Mutating a nanobody against a Roseobacteraceae spike base protein

The starting design is a 126-residue nanobody (VHH) that modelling cannot place with confidence on its target, a spike base protein of the RCAP_Rcc01079 family from Roseobacteraceae. Every structure and outcome here is computed, and none comes from a binding measurement.

Target sequence, possibly a single domain: MTPSDTTDLAEVAIGLYVETGGALEMTTVRGETRTVQVADFSILPVGVTRVHATGTTASGIHALVLT

Starting nanobody: DVQLVESGGGLVQAGGSLRVSCAASGRTFSTNAMGWFRQAPGKEREFVAAIDWSGGSTYYADSVKGRFTISRDSAKNTVYLQMNSLKPEDTAVYYCAAERVEYDSDGDILSVSNYWGQGTQVTVSS

Co-folded model of the target and the binder:
Amino acid sequence: MTPSDTTDLAEVAIGLYVETGGALEMTTVRGETRTVQVADFSILPVGVTRVHATGTTASGIHALVLT
Amino acid sequence: DVQLVESGGGLVQAGGSLRVSCAASGRTFSTNAMGWFRQAPGKEREFVAAIDWSGGSTYYADSVKGRFTISRDSAKNTVYLQMNSLKPEDTAVYYCAAERVEYDSDGDILSVSNYWGQGTQVTVSS
Repeated sequence: MTPSDTTDLAEVAIGLYVETGGALEMTTVRGETRTVQVADFSILPVGVTRVHATGTTASGIHALVLT
Repeated sequence: DVQLVESGGGLVQAGGSLRVSCAASGRTFSTNAMGWFRQAPGKEREFVAAIDWSGGSTYYADSVKGRFTISRDSAKNTVYLQMNSLKPEDTAVYYCAAERVEYDSDGDILSVSNYWGQGTQVTVSS
């Protein structure tokens, strides 16, 4: 997925997978926006509505959605 | 600390099936997400599948959907990856991973990383 400061994920993610670590700025399903440090190949079991471009230096971010 | 022990890798012909297992030991497993990654020679490690202990939800990379199934035995703290309809491009070292979360003094998430297993080789011949 591509981080965006203005666009929510097409579906609410119930987790994220990150290939290359760094800072990850995200808005949670509770409406809180926070920045966390993630390592390479991290699995985050977190409800997410948006991954922000400005605060995010991590890359290879994949939203995990129910299908 | 958390220890992850993979088993079940091997050589299999294309179209075949194989199941790999990951036993987790140590503290605090009831809330950790676990998953599988793989790395082929000369390629980056890639996500394969994950399972969330709290909700029982499963997630798959597009390249394996419909062919691989992740499952768990919560009584044994063991995660399985059933691999069906195997292809030569599935050849890789398969790594088990478990979520590792660190918190600051205020109780907020400070960082996220993984505990990693040693890997088990899966080789799919044509």

Numbering runs sequentially along each chain, not by an antibody scheme. All mutations are in the nanobody, and each mutant is compared with the parent sequence, the best design so far.

Does the mutant with A33V, A97S, I109L and S111N gain or lose affinity? Neither; predicted affinity is about the same. These modest changes, at 33 in CDR1 and the rest in CDR3, leave the placement uncertain, and the parent sequence stays.

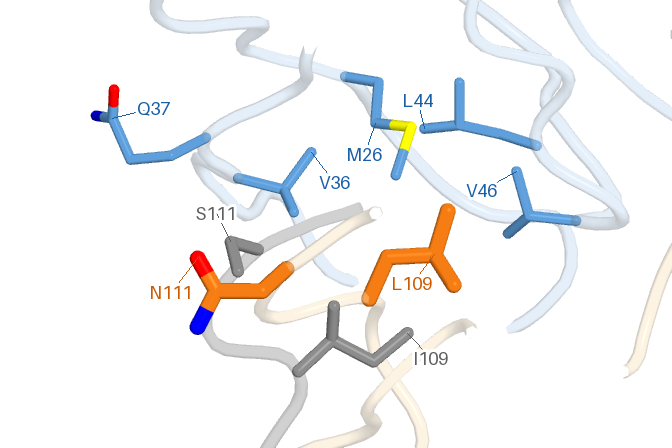
I109L and S111N near target V36, Q37 and L44, with old side chains gray, new ones orange and target residues blue. Here and below, any dashes link polar atoms that lie close in one sampled model; some don't hold up in repeat predictions, and the text doesn't count them.

Do E99R, L110I and N114F, all in CDR3, improve the fit? No, predicted binding worsens. The mutant reverses a charge and replaces an amide with an aromatic ring, but neither design docks reliably, so contacts offer no explanation.

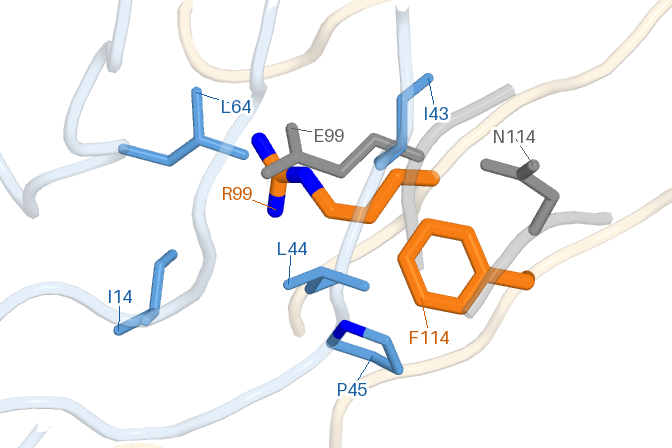
N114F and E99R near target I43, L44 and P45, with the parent overlaid on the mutant's pose.

Would A33E and E99D be worth keeping? No, predicted binding declines. Adding an acid to CDR1 and shortening one in CDR3 again yields no dependable complex to interpret, and the starting design remains the parent.

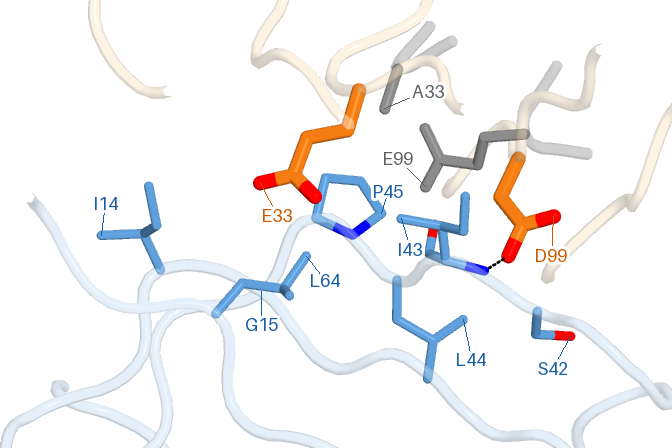
E99D and A33E near target I14, I43 and P45.

Does affinity rise or fall with A50H and D108H? It is predicted to rise, and a credible complex appears. H50 in CDR2 rests against target I43, while H108 in CDR3 lies along target R34 and hydrogen-bonds to it. Histidine offers both a flat packing face and polar nitrogens, which may suit these different sites. Both mutations enter the parent sequence.

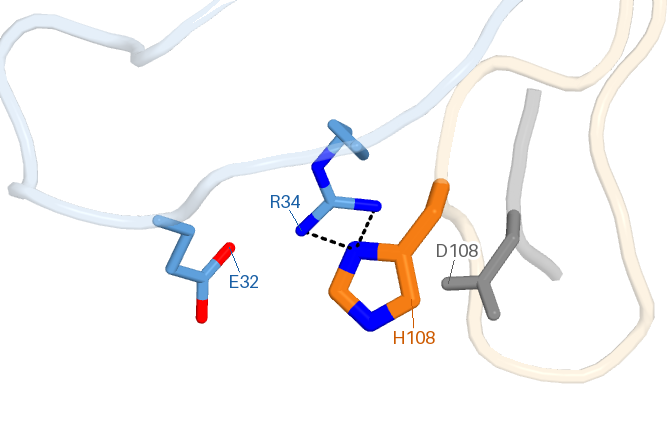
D108H beside target E32 and R34.

Do Y59S and V112Y make the interface more complementary? No, predicted binding is far worse, and the placement becomes unreliable. In the parent, Y59 of CDR2 covers target I14 and L64. V112 of CDR3 touches target L44 and pairs its backbone with target Q37 and A39. Serine probably leaves a hydrophobic patch bare, while tyrosine may crowd the backbone pairing.

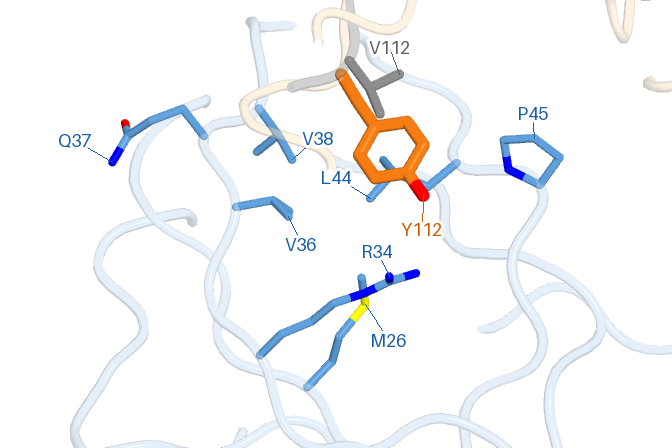
V112Y among target V36, V38 and L44.

Would H50L, E99V, I109Y and N114F be worth adopting? No, predicted binding declines sharply, with no trustworthy pose. The parent sets H50 against target I43, E99 against P45, and I109 against V36 and L44, while N114 hydrogen-bonds to the backbone of target F41. Phenylalanine cannot make that side-chain bond, though any of these mutations could be responsible.

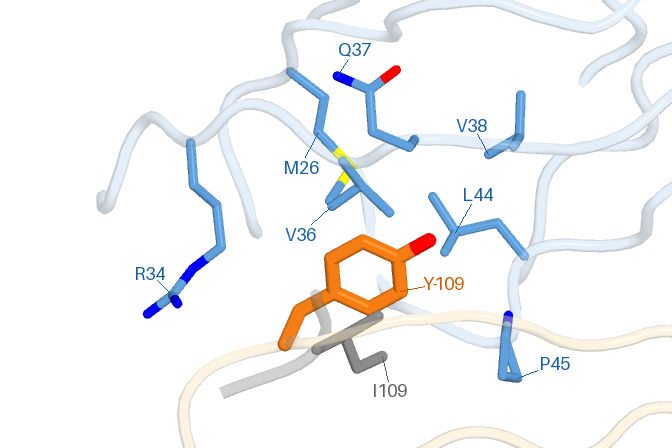
I109Y near target V36 and L44, overlaid on the parent's pose.

Does the mutant with D52T, W53T, V101F and L110R gain or lose affinity? It gains predicted affinity. In CDR2, T52 reaches target P45, which the aspartate did not steadily touch, and position 53 stays off the target. In CDR3, F101 keeps valine's contact with P45, and R110 keeps leucine's backbone pairing with target Q37. Nearby, binder Y59 also meets P45, and binder E99 leaves it to hydrogen-bond to the target's I43 backbone. Aromatic rings pack well against proline, so better coverage of P45 may outweigh some lost CDR3 contacts and the approach of binder E44 to the like-charged target E19. All four mutations are kept.

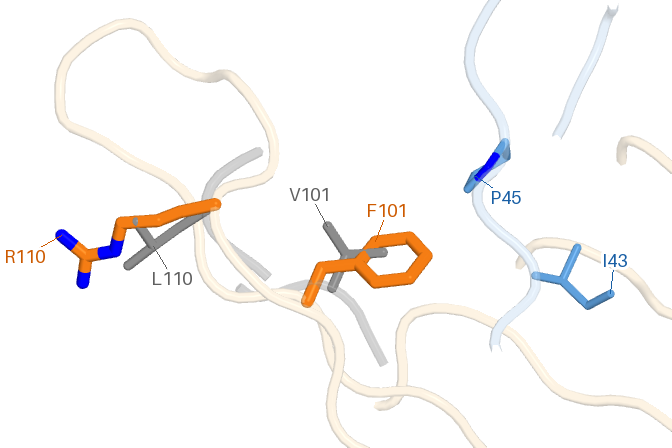
L110R and V101F, shown with target I43 and P45.

Do G55R, Y59F and V112I improve the fit? Yes, modelled binding improves. F59 gives up tyrosine's hydrogen bond to the backbone of target I14, but still covers I14, P45 and L64 and now reaches I43. I112 keeps valine's backbone pairing and its contacts with target V38, S42 and L44, perhaps filling that space more fully. R55 in CDR2, like the glycine, makes no lasting contact. This mutant becomes the parent sequence.

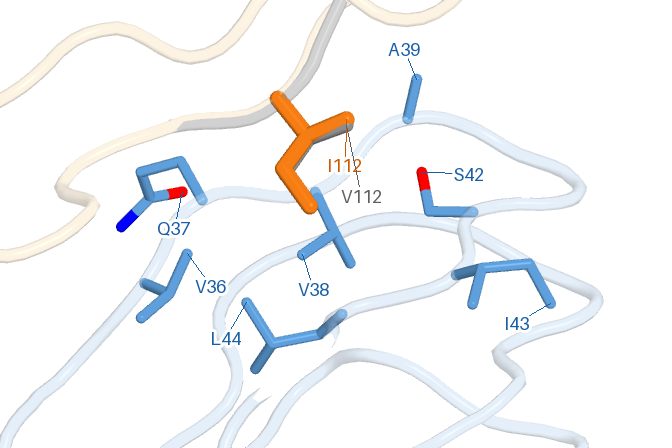
V112I among target V38, S42 and L44.

Would F101M and I112K be worth keeping? No, predicted binding falls steeply, and the docking is no longer reliable. Methionine removes the ring from target P45, and lysine puts a charge where isoleucine met target V38 and L44. Burying that charge is a plausible cause, although the two mutations are not tested apart.

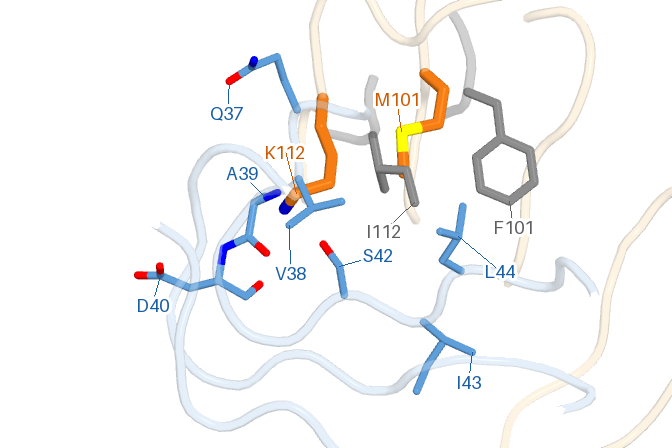
I112K and F101M near target V38, I43 and L44, overlaid on the parent's pose.

Does affinity rise or fall with H50A, H108D, R110L and I112V, which all restore starting residues? Predicted affinity falls a long way. A50 still touches target I43, and the backbone pairing at 110 and 112 survives, but V112 no longer reaches target L44. The parent's H108 by now hydrogen-bonds to target E32, whereas D108 sets a negative charge beside that acid. Repulsion and looser packing may both contribute.

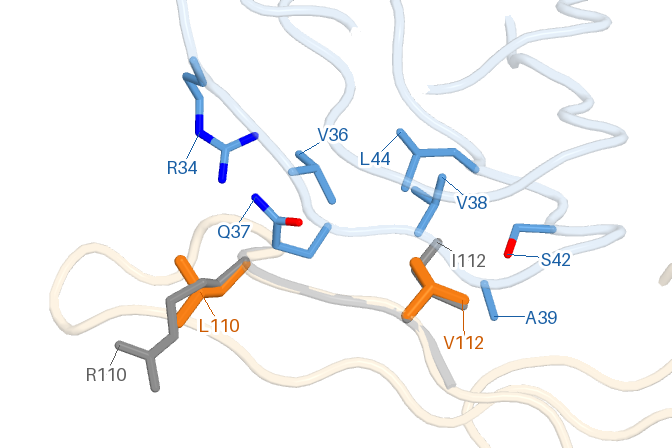
I112V and R110L near target Q37, V38 and L44.

Do H50W, F59M, I109F and S111E make the interface more complementary? No, modelled binding is much worse. W50 still meets target I43 and E111 still meets Q37, but M59 loses the ring's contacts with target I14 and L64. F109 shifts from target L44 toward V36 and V46 and loses a backbone hydrogen bond to R34. The altered shapes seem to fit poorly, despite a new salt bridge between binder D106 and target R34.

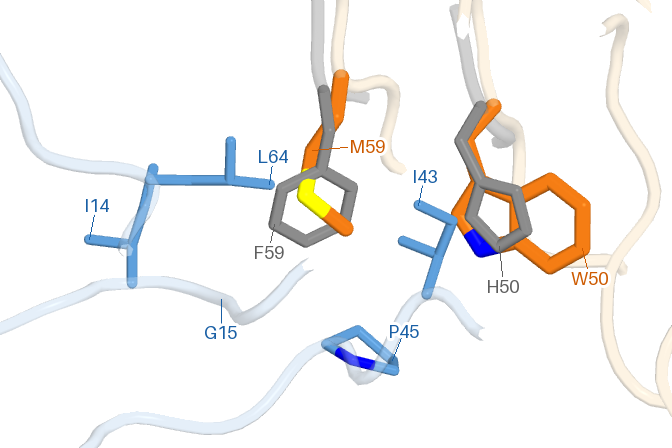
F59M and H50W near target I14, I43, P45 and L64.

Would D104Y and S113T, both in CDR3, be worth adopting? Yes, predicted binding improves. D104 had no lasting contact, whereas Y104 lies against target R34 and hydrogen-bonds to the backbone of T35. Binder D106 also forms a salt bridge with R34. T113 loses serine's faint contact with target A39, so the tyrosine, whose ring suits an arginine neighbour, is the likelier contributor. Both join the parent sequence.

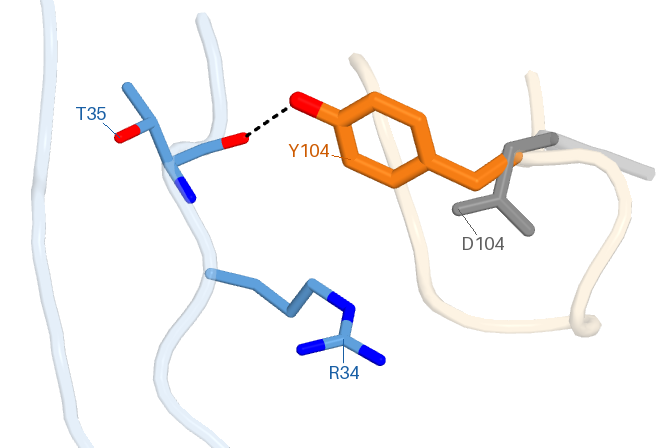
D104Y beside target R34 and T35.

Does the mutant with E99L and H108D gain or lose affinity? It loses a great deal of predicted affinity and has no dependable placement. Leucine cannot reproduce a side-chain hydrogen bond from E99 to the target's I43 backbone. Aspartate again replaces the histidine bonded to target E32, where it would probably be repelled.

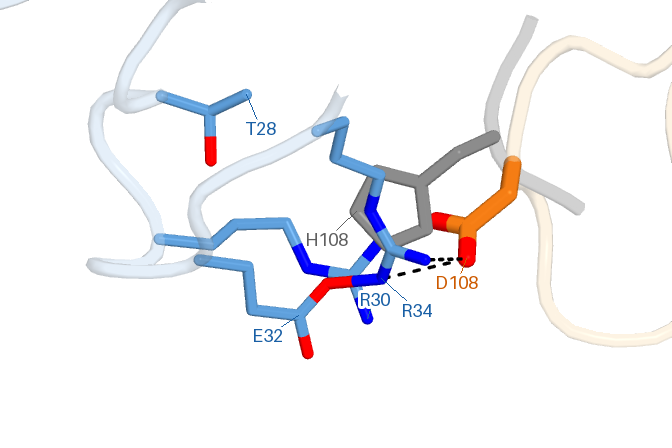
H108D near target E32 and R34.

Do T31I and S111V improve the fit? Yes, predicted binding improves, though the contacts do not show why. Position 31 in CDR1 stays off the target, and V111 touches target Q37 as serine did. Valine favors extended backbones, so it may steady the stretch of CDR3 that pairs with the target. Both mutations are carried forward.

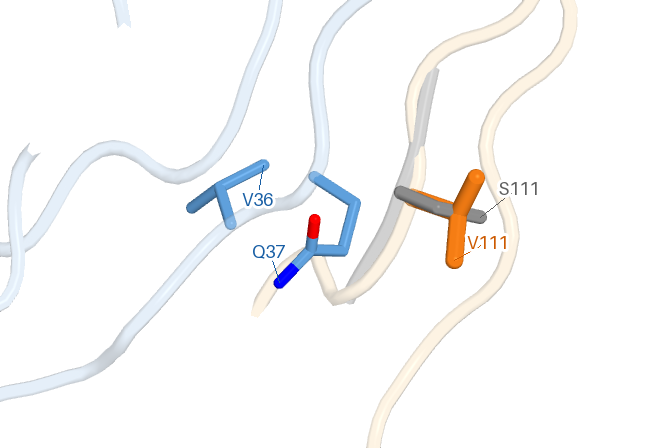
S111V beside target V36 and Q37.

Would I109Q and I112P be worth keeping? No, predicted binding declines greatly, and the pose becomes uncertain. Both isoleucines rest against target L44 in the parent. Glutamine makes that contact polar, and proline lacks the backbone NH that position 112 would need for full pairing with target Q37 and A39.

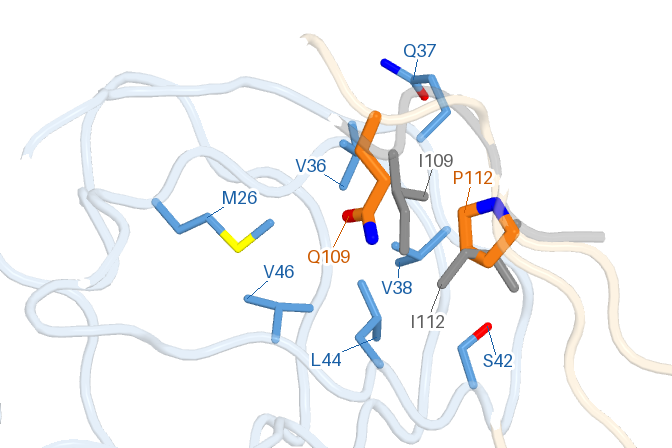
I112P and I109Q near target Q37, V38 and L44.

Does affinity rise or fall with H108Y, T113Y and N114I? It is predicted to fall sharply, leaving no reliable complex. Tyrosine may be too large for the place H108 holds between target E32 and R34, and T113 only grazed target A39. Isoleucine cannot replace the amide of N114, which by now hydrogen-bonds to the backbone of target D40.

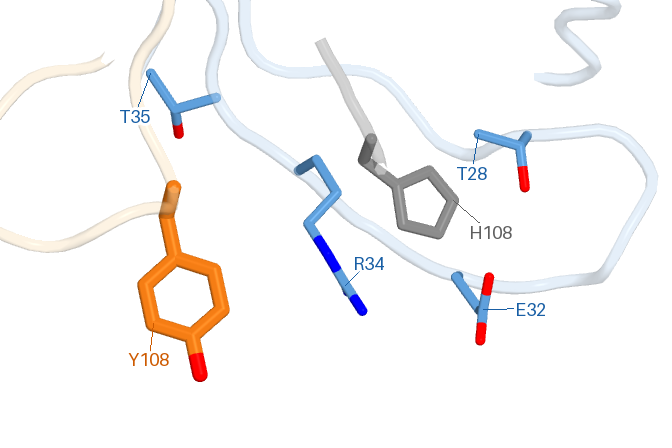
H108Y near target E32 and R34, overlaid on the parent's pose.

Do H50F, E99W and H108L make the interface more complementary? No, predicted binding is far worse. F50 extends from target I43 to P45 and L64, but binder F59 loses P45. W99 hydrogen-bonds to the target backbone at F41 instead of I43. L108 still touches target E32 and R34 but has no hydrogen bond to E32, and binder D106 now sits near that acid. The added hydrophobic bulk apparently cannot repay the disturbed polar contacts.

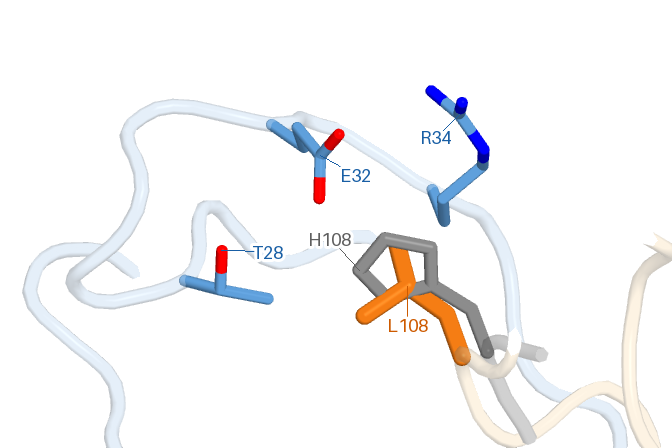
H108L near target T28, E32 and R34.

The best design is therefore the parent sequence that took in T31I and S111V. It is predicted to bind far better than the starting design, with a confidently modelled interface.

Final nanobody: DVQLVESGGGLVQAGGSLRVSCAASGRTFSINAMGWFRQAPGKEREFVAHITTSRGSTFYADSVKGRFTISRDSAKNTVYLQMNSLKPEDTAVYYCAAERFEYYSDGHIRVITNYWGQGTQVTVSS

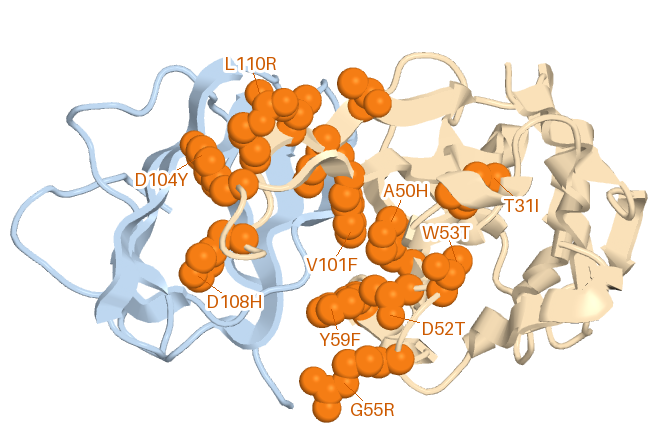
The whole final complex, with the target pale blue, the nanobody pale orange and side chains that differ from the start as orange spheres.

The mutations come in groups, so preferences at single positions are inferences. The predictions favor a CDR3 that pairs its backbone at 110 and 112 with target Q37 and A39, with branched hydrophobic side chains at 109, 111 and 112 against target L44, Q37 and V38. They favor covering target I14, I43, P45 and L64 with H50, T52 and aromatic rings at 59 and 101, while framework F37, R45, F47 and W116 meet target Y17, F41 and I43.

Around this core, the models prefer polar partners: E99 and N114 for the target backbone at I43 and D40, H108 for target E32, and Y104 and D106 for target R34. They argue against an acid at 108, against lysine, proline or tyrosine at 112, against losing the ring at 59, and against trading the hydrogen-bonding side chains at 99, 108 and 114 for hydrophobic bulk.